Scientist: The target is a DUF4019 domain-containing protein from Dyella.

Target sequence: MRLPAKHVLAILFLAGCGACSAPQSSGQPSATQDEVSAGTEAQEQEAAAAAKAFFNELDADHMEETWANAGPALKATSTSLTWAATLQALRSASGKAITRKVKGYGFTHHLANAPPGEYVAIGFDTKFTNATAVEKVIFQKDQGQWKVVGYFLSKSFTAKL

Starting binder: NELYRKLLRLIYRFFSSDDDDDDDDEIVAIAAGPFENEEDGSLRFALQFIYRNGRTEVYEFDN

Predicted complex (target, then binder):
């Protein structure tokens, strides 16, 4: 059975591509195309630092601190209470993160359901007390800093590709 | 409220170990973040549940 193309595309846009190591067509820039690139080593190190800071707070159950560092797209659409309650519910069900291994990076300027800008999706293979999942965190660059705008969990169904 | 209880049930169902059976009603992904409302085009915070058969459910929040 295969998913409809539109639904799969929407999921991939919000979740980013954890294994975006494929060559990106940078020779034909287009404002309307959804380009995703793996980024340079420096870009990946900068994004990884933002993810580490986010997970340090998330894993410590400091959900409101993750809001303090949230990006404009998230702050414009939500509240500290709603965001923190969502994360708390997810963590309560998943249990504690035991291991987390980075899976990949996807940099783009054209994220679906978001204004044009600089975005990165970072995927992780994570083992929780109660489950194994792929985590993806979406960051928006704001004033030179990566700030969280989304959080995704999926089962390993993409391993059937 | 009832919405909150429903969302908790869906979240816990996602983490359930009962998903080995390839059930079409299995939740395979959860997304939290801004979503475009189809009626007016505005961005709103939502929690989206994605099912194995490709069906989705989106729960929007007012701030």
């Amino acid at each position: 059975m295969r998913l409809p193309a539109k639904h799969v595309l929407a999921i991939l846009f919000l979740a980013g591509c954890g294994a975006c190591s494929a060559p990106q067509s940078s020779g034909q820039p287009s404002a309307t195309q959804d380009e995703v690139s793996a980024g340079t080593e420096a870009q990946e190190q900068e994004a990884a630092a933002a993810a580490k800071a986010f997970f340090n707070e998330l894993d410590a159950d400091h959900m409101e601190e993750t809001w303090a560092n949230a990006g404009p797209a998230l702050k414009a659409t939500s509240t500290s209470l709603t965001w923190a309650a969502t994360l708390q519910a997810l963590r309560s069900a998943s249990g504690k993160a035991i291991t987390r291994k980075v899976k990949g990076y996807g940099f783009t300027h054209h994220l679906a359901n978001a204004p044009p800008g600089e975005y990165v999706a970072i995927g992780f293979d994570t083992k929780f007390t109660n489950a194994t999942a792929v985590e993806k965190v979406i960051f928006q660059k704001d004033q030179g800093q990566w700030k969280v705008v989304g959080y995704f969990l999926s089962k390993s169904f993409t391993a059937k590709l | 409220n009832e919405l909150y209880r429903k969302l908790l049930r869906l979240i816990y169902r996602f983490f359930s170990s009962d998903d080995d059976d390839d059930d079409d009603d299995e939740i395979v992904a959860i997304a939290a973040g801004p979503f475009e409302n189809e009626e007016d085009g505005s961005l709103r915070f939502a929690l989206q549940f994605i099912y194995r058969n490709g069906r989705t459910e989106v729960y929007e929040f007012d701030n």

Colleague: Every structure and outcome here is a computed prediction, not a laboratory measurement.

Scientist: What happens to predicted affinity when Y12R+E36R is introduced into the binder?

Colleague: It holds steady. In the binder's helix, position 12 gives up a hydrogen bond to target S92 and contact with A93. On the first strand, R36 still touches target N113 and adds a hydrogen bond to its backbone. The pose shifts, and these changes may offset each other. The starting design stays.

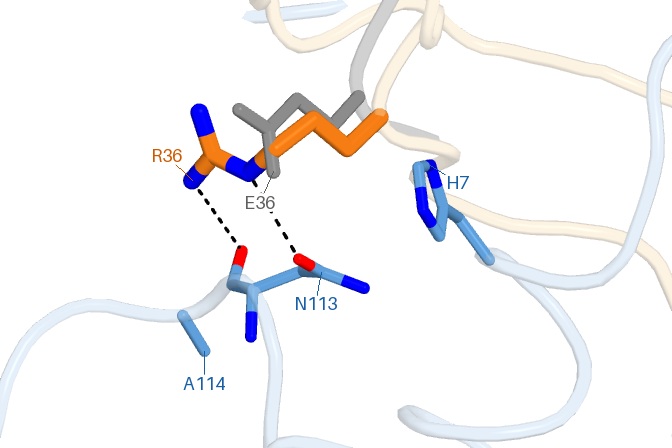
E36R near target H7, N113 and A114, with the old side chain gray, the new one orange and target residues blue. The close-ups each come from a single predicted structure, whose polar contacts are dashed; the text follows the consensus of the predictions, so the two can differ.

Scientist: Does Y12V+D24V+E36M weaken the interaction?

Colleague: No, it is predicted to be essentially unaffected. Position 12 again loses its contacts, loop position 24 has no lasting ones either way, and M36 still rests against target N113. Y12 looks dispensable.

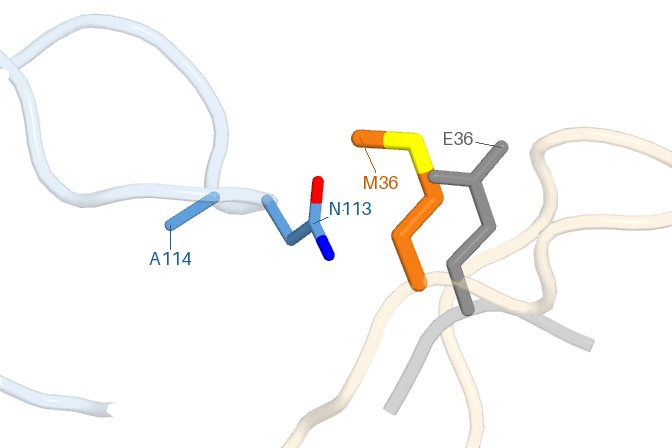
E36M beside target N113 and A114.

Scientist: Say what E26Q+L47E does to the interaction.

Colleague: Nothing notable in the prediction. Neutralizing loop residue E26 removes its salt bridge to target K155, while E47, on the second strand, hydrogen-bonds to target T86, which leucine only grazed. One polar contact may replace another.

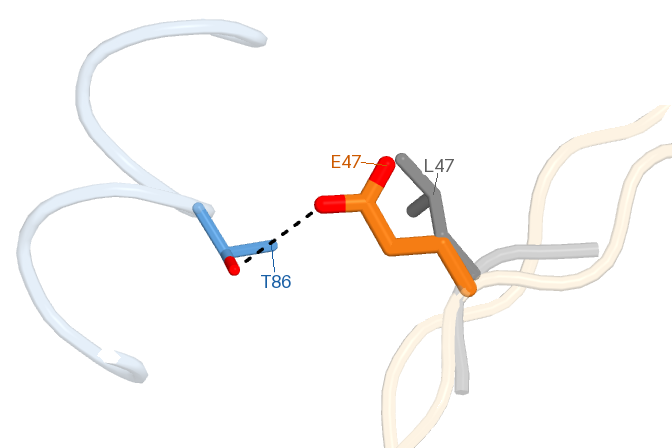
L47E beside target T86.

Scientist: What happens to affinity with S16E+I30S+R44Y?

Colleague: Predicted affinity falls sharply, and no reliable binding arrangement emerges. S16 and R44 had little or no target contact. I30, on the first strand, lay against target L90 and paired its backbone with L153. Serine would leave that hydrophobic spot poorly filled, a plausible cause, though three residues change together.

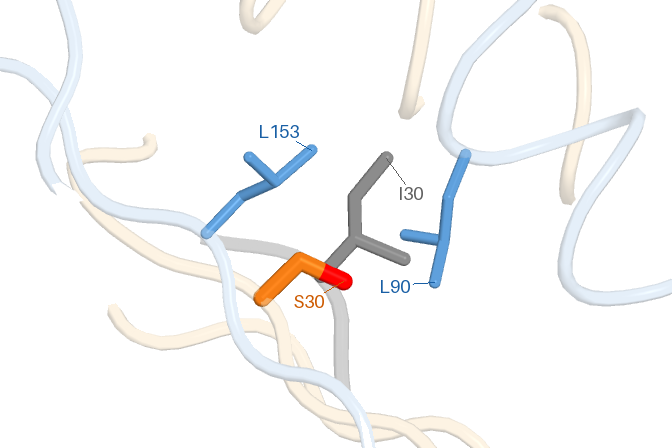
I30S with target L90 and L153.

Scientist: Does L7I+I11V weaken the interaction?

Colleague: No, the modelled interaction tightens. Both sit in the binder's helix. L7 had no lasting contact, but I7 reaches target A85 and T86, while the smaller V11 keeps A89 and L90. The pose shifts, bringing binder L3 and Y4 against the same target helix. The two helices may nest better, though neither mutation can take sole credit. This becomes the best design so far, and both carry forward.

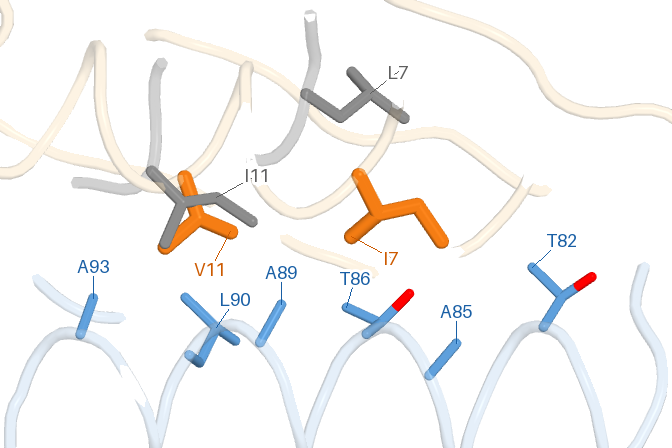
L7I+I11V facing target A85, T86, A89 and L90.

Scientist: Say what A32E+E38Q does to that design.

Colleague: It loosens the predicted interaction considerably. First-strand position 32 keeps its backbone pairing with target Y151, but glutamate now presses against W83 and Y151. Loop residue Q38 gains a hydrogen bond to target N113. Despite the added contacts, wedging a large polar group among aromatic rings may be costly.

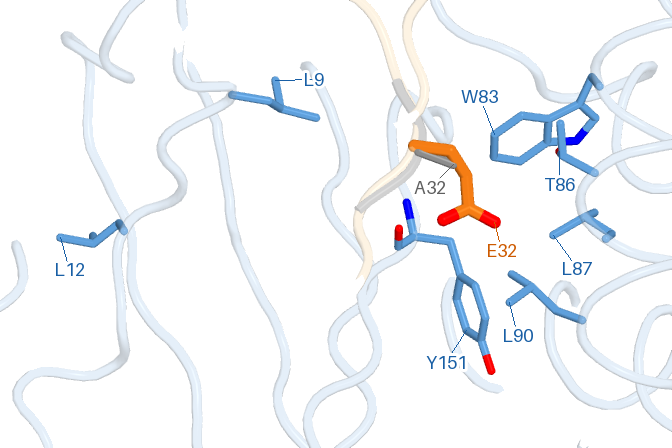
A32E with target W83, L90 and Y151.

Scientist: What happens to affinity with F15Y+E38D?

Colleague: It is expected to hold steady. F15, near the end of the binder's helix, sat among target A93, S94, A131 and L153. In a shifted pose, tyrosine keeps A93 and hydrogen-bonds to the L90 backbone, perhaps making up for lost packing. D38 only brushes target N113. Neither is kept.

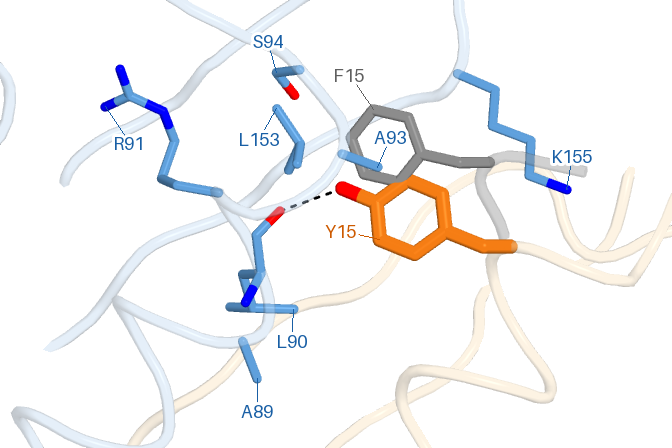
F15Y with target L90, A93, S94 and L153.

Scientist: Does L8V+I30K weaken the interaction?

Colleague: Yes, severely in the prediction, which finds no convincing pose. Helix residue L8 touched target A89, so shortening it could matter. Lysine at 30 would also bring a charge to hydrophobic target L90, which seems the likelier problem.

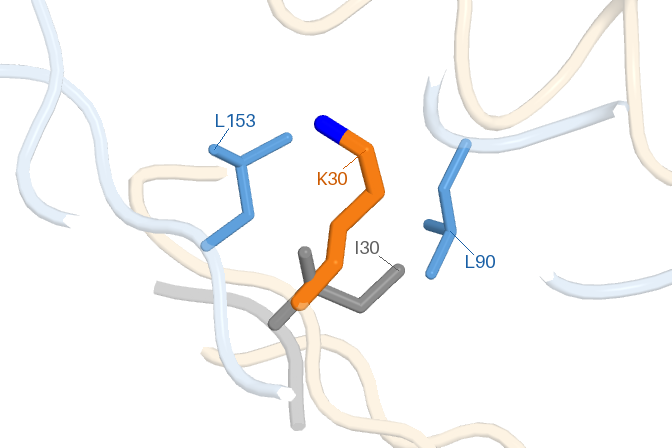
I30K with target L90 and L153.

Scientist: Say what F14W+S17K+F45L does.

Colleague: It greatly loosens the modelled interaction. In the helix, W14 retains the contacts with target L153 and K155, but loop position 17 loses a hydrogen bond involving K155. On the second strand, F45 spanned target L74, T77, S78, T82 and W83; leucine drops L74 and S78 and picks up T79. That patch may need a broad ring, though F45L isn't tested alone.

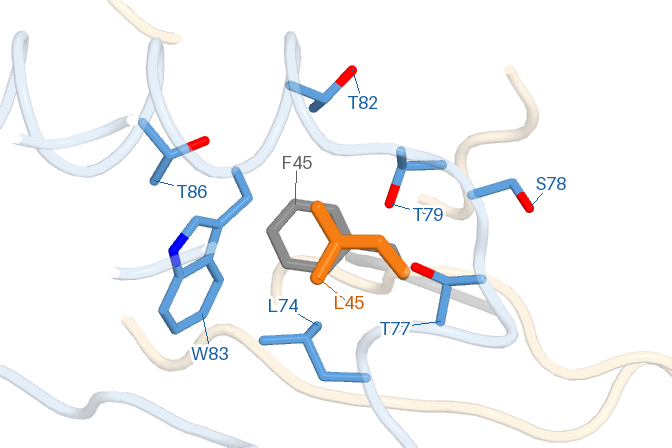
F45L among target L74, T77, S78, T79, T82 and W83.

Scientist: What happens to affinity with L3W+A29E+I30L?

Colleague: Computed affinity falls steeply. W3 loses the contacts leucine made with target L81 and T82, and neighboring Y4 also leaves that target helix. On the first strand, E29 keeps target S154 but loses F152. L30 preserves the L90 contact and L153 pairing, so its contacts reveal no defect. The helix's lost grip may contribute.

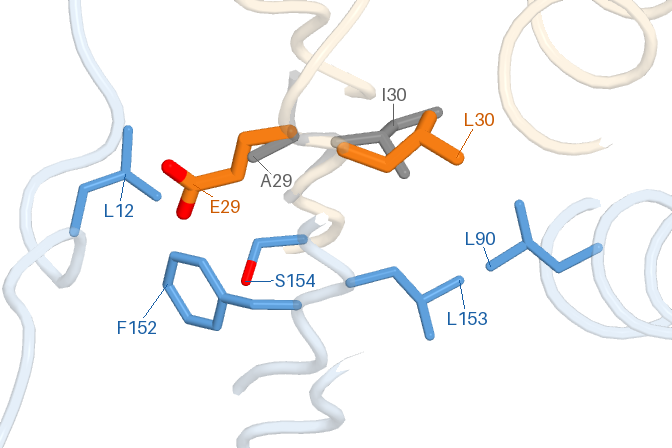
A29E+I30L with target L90, F152, L153 and S154.

Scientist: Does I30W+E36Y weaken the interaction?

Colleague: Yes, the predicted loss is large. W30 keeps its backbone pairing and spreads across target T86, L90, Y151 and L153, while binder V11 loses L90. Y36 adds target A114 to its N113 contact. Tryptophan may crowd a space that isoleucine fits. Every mutant changing I30 has fared badly, though always with other mutations present.

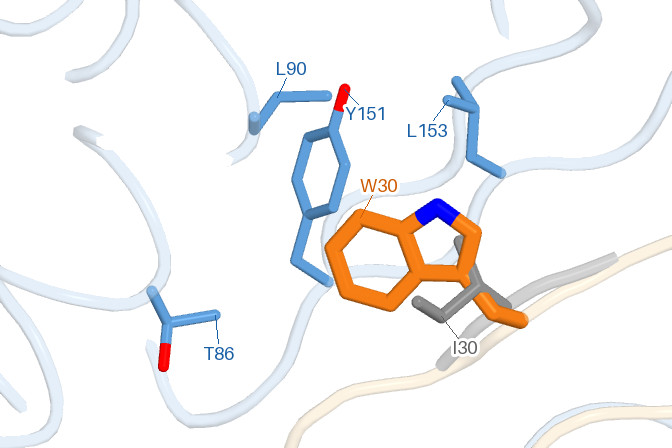
I30W among target T86, L90, Y151 and L153.

Scientist: Say what A29E+Y51H does.

Colleague: Nothing notable; the predicted interaction holds. Alanine lay against target F152 and S154, whereas E29 only skims them, along with K136 and L153. Second-strand position 51 makes no lasting target contact before or after.

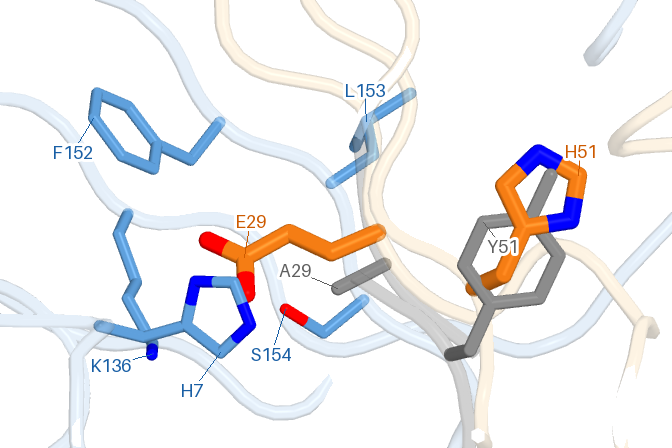
A29E+Y51H with target K136, F152, L153 and S154.

Scientist: What happens to affinity with A29E+F35Y?

Colleague: It holds steady in the prediction. This time E29 keeps target F152 and S154 and hydrogen-bonds to S154. Further along the strand, position 35 trades target V8 for H7. Glutamate seems tolerated at 29, which points toward L3W or I30L for the earlier drop. The best design so far still carries only L7I+I11V.

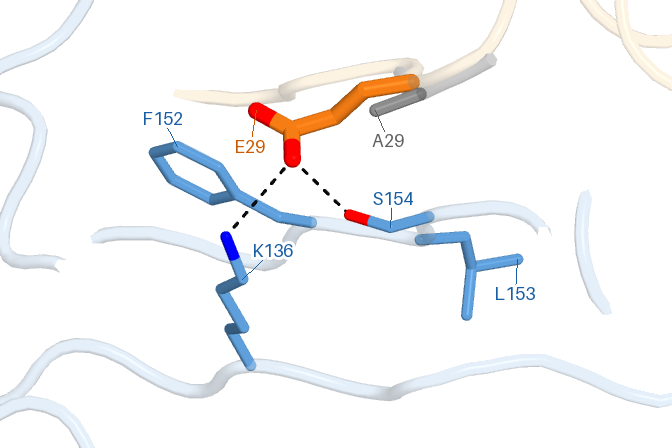
A29E beside target K136, F152, L153 and S154.

Scientist: Does L10V+E36Q+T56V weaken the interaction?

Colleague: No, it is predicted to tighten. Helix position 10 has no lasting target contact either way, and third-strand position 56 loses only a glancing one with target K6. E36 simply touched target N113; Q36 adds hydrogen bonds involving the backbone. The pose shifts, with binder Y4 hydrogen-bonding to target T86 and I7 reaching A89, while L3 lets go of L81 and T82. The new bonds may explain the gain, but no mutation is isolated. All three carry forward.

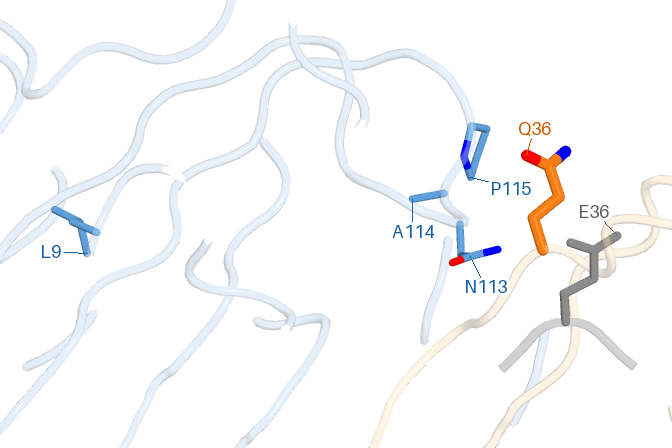
E36Q with target N113, A114 and P115.

Scientist: Say what F15Q+I30G+L43E does to this new design.

Colleague: It loosens the predicted interaction drastically, leaving no dependable pose. F15 filled a pocket including target A93, F128, A131, A133 and L153. I30 covered target L90, and second-strand L43 touched A73, T77 and P115. Polar residues and glycine probably cannot replace that much hydrophobic packing.

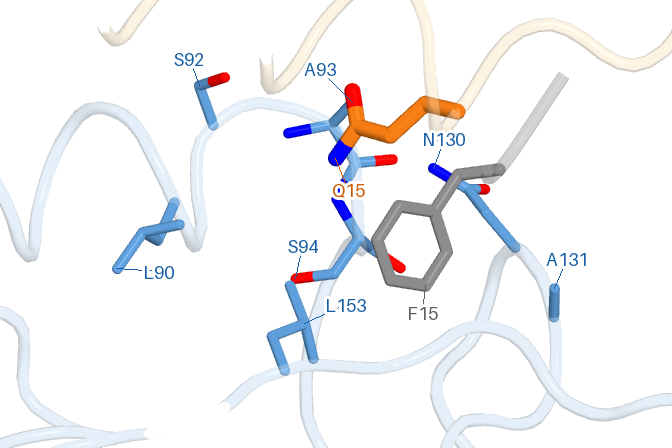
F15Q, overlaid on the earlier design's pose, with target A93, S94, A131 and L153.

Scientist: What happens to affinity with D21E+A32Q+G33H?

Colleague: Predicted affinity plunges, again without a trustworthy pose. Loop residue D21 had no lasting target contact. A32 paired with target Y151, and G33 lay just within reach of V149 and G150. Larger side chains may keep the strands apart, which would also fit the A32E mutant.

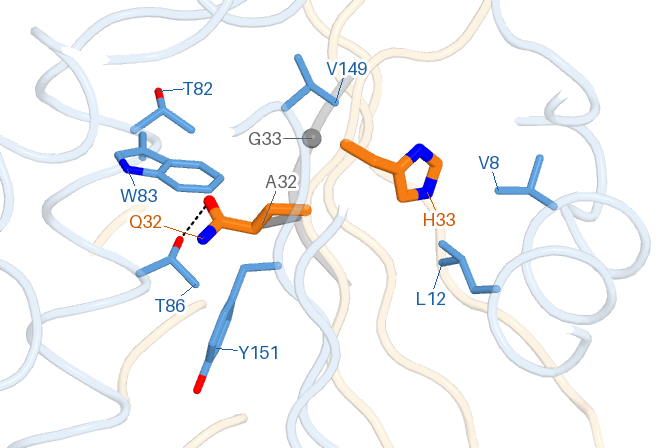
A32Q+G33H near target W83, V149 and Y151.

Scientist: Which design is best overall?

Colleague: The one carrying L7I+L10V+I11V+E36Q+T56V. It is predicted to bind better than the start, with a confidently modelled interface.

Final binder: NELYRKILRVVYRFFSSDDDDDDDDEIVAIAAGPFQNEEDGSLRFALQFIYRNGRVEVYEFDN

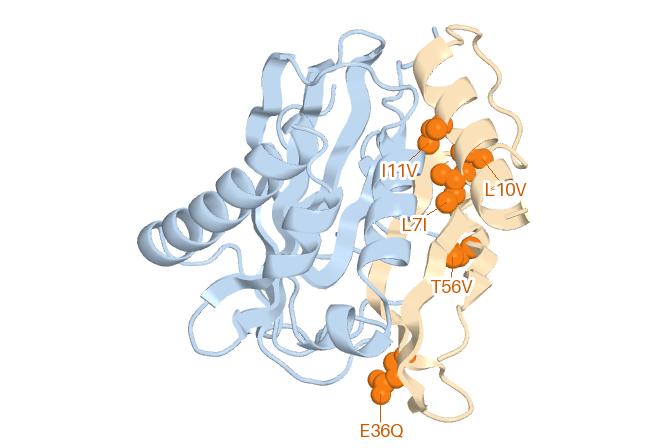
The final complex, with the target pale blue, the binder pale orange and side chains that differ from the start as orange spheres.

Scientist: What does this target want from a binder?

Colleague: The predictions favor a strand that pairs through binder V28, I30 and A32 with target K155, L153 and Y151, with Q36 hydrogen-bonding to target N113. Beside it, they favor a helix with compact hydrophobic residues, I7 and V11, against target A89 and L90, and Y4 at T86. Aromatic rings suit binder position 14 by target L153 and K155, position 15 in the A93 pocket, and position 45 by L74 and W83. Binder positions 12 and 29 appear more forgiving.

Although the mutations always come in combination, the predictions favor keeping isoleucine at 30 and small residues at 32 and 33. They argue against charge or extra bulk at those positions, and against stripping hydrophobic side chains from 15, 43 and 45.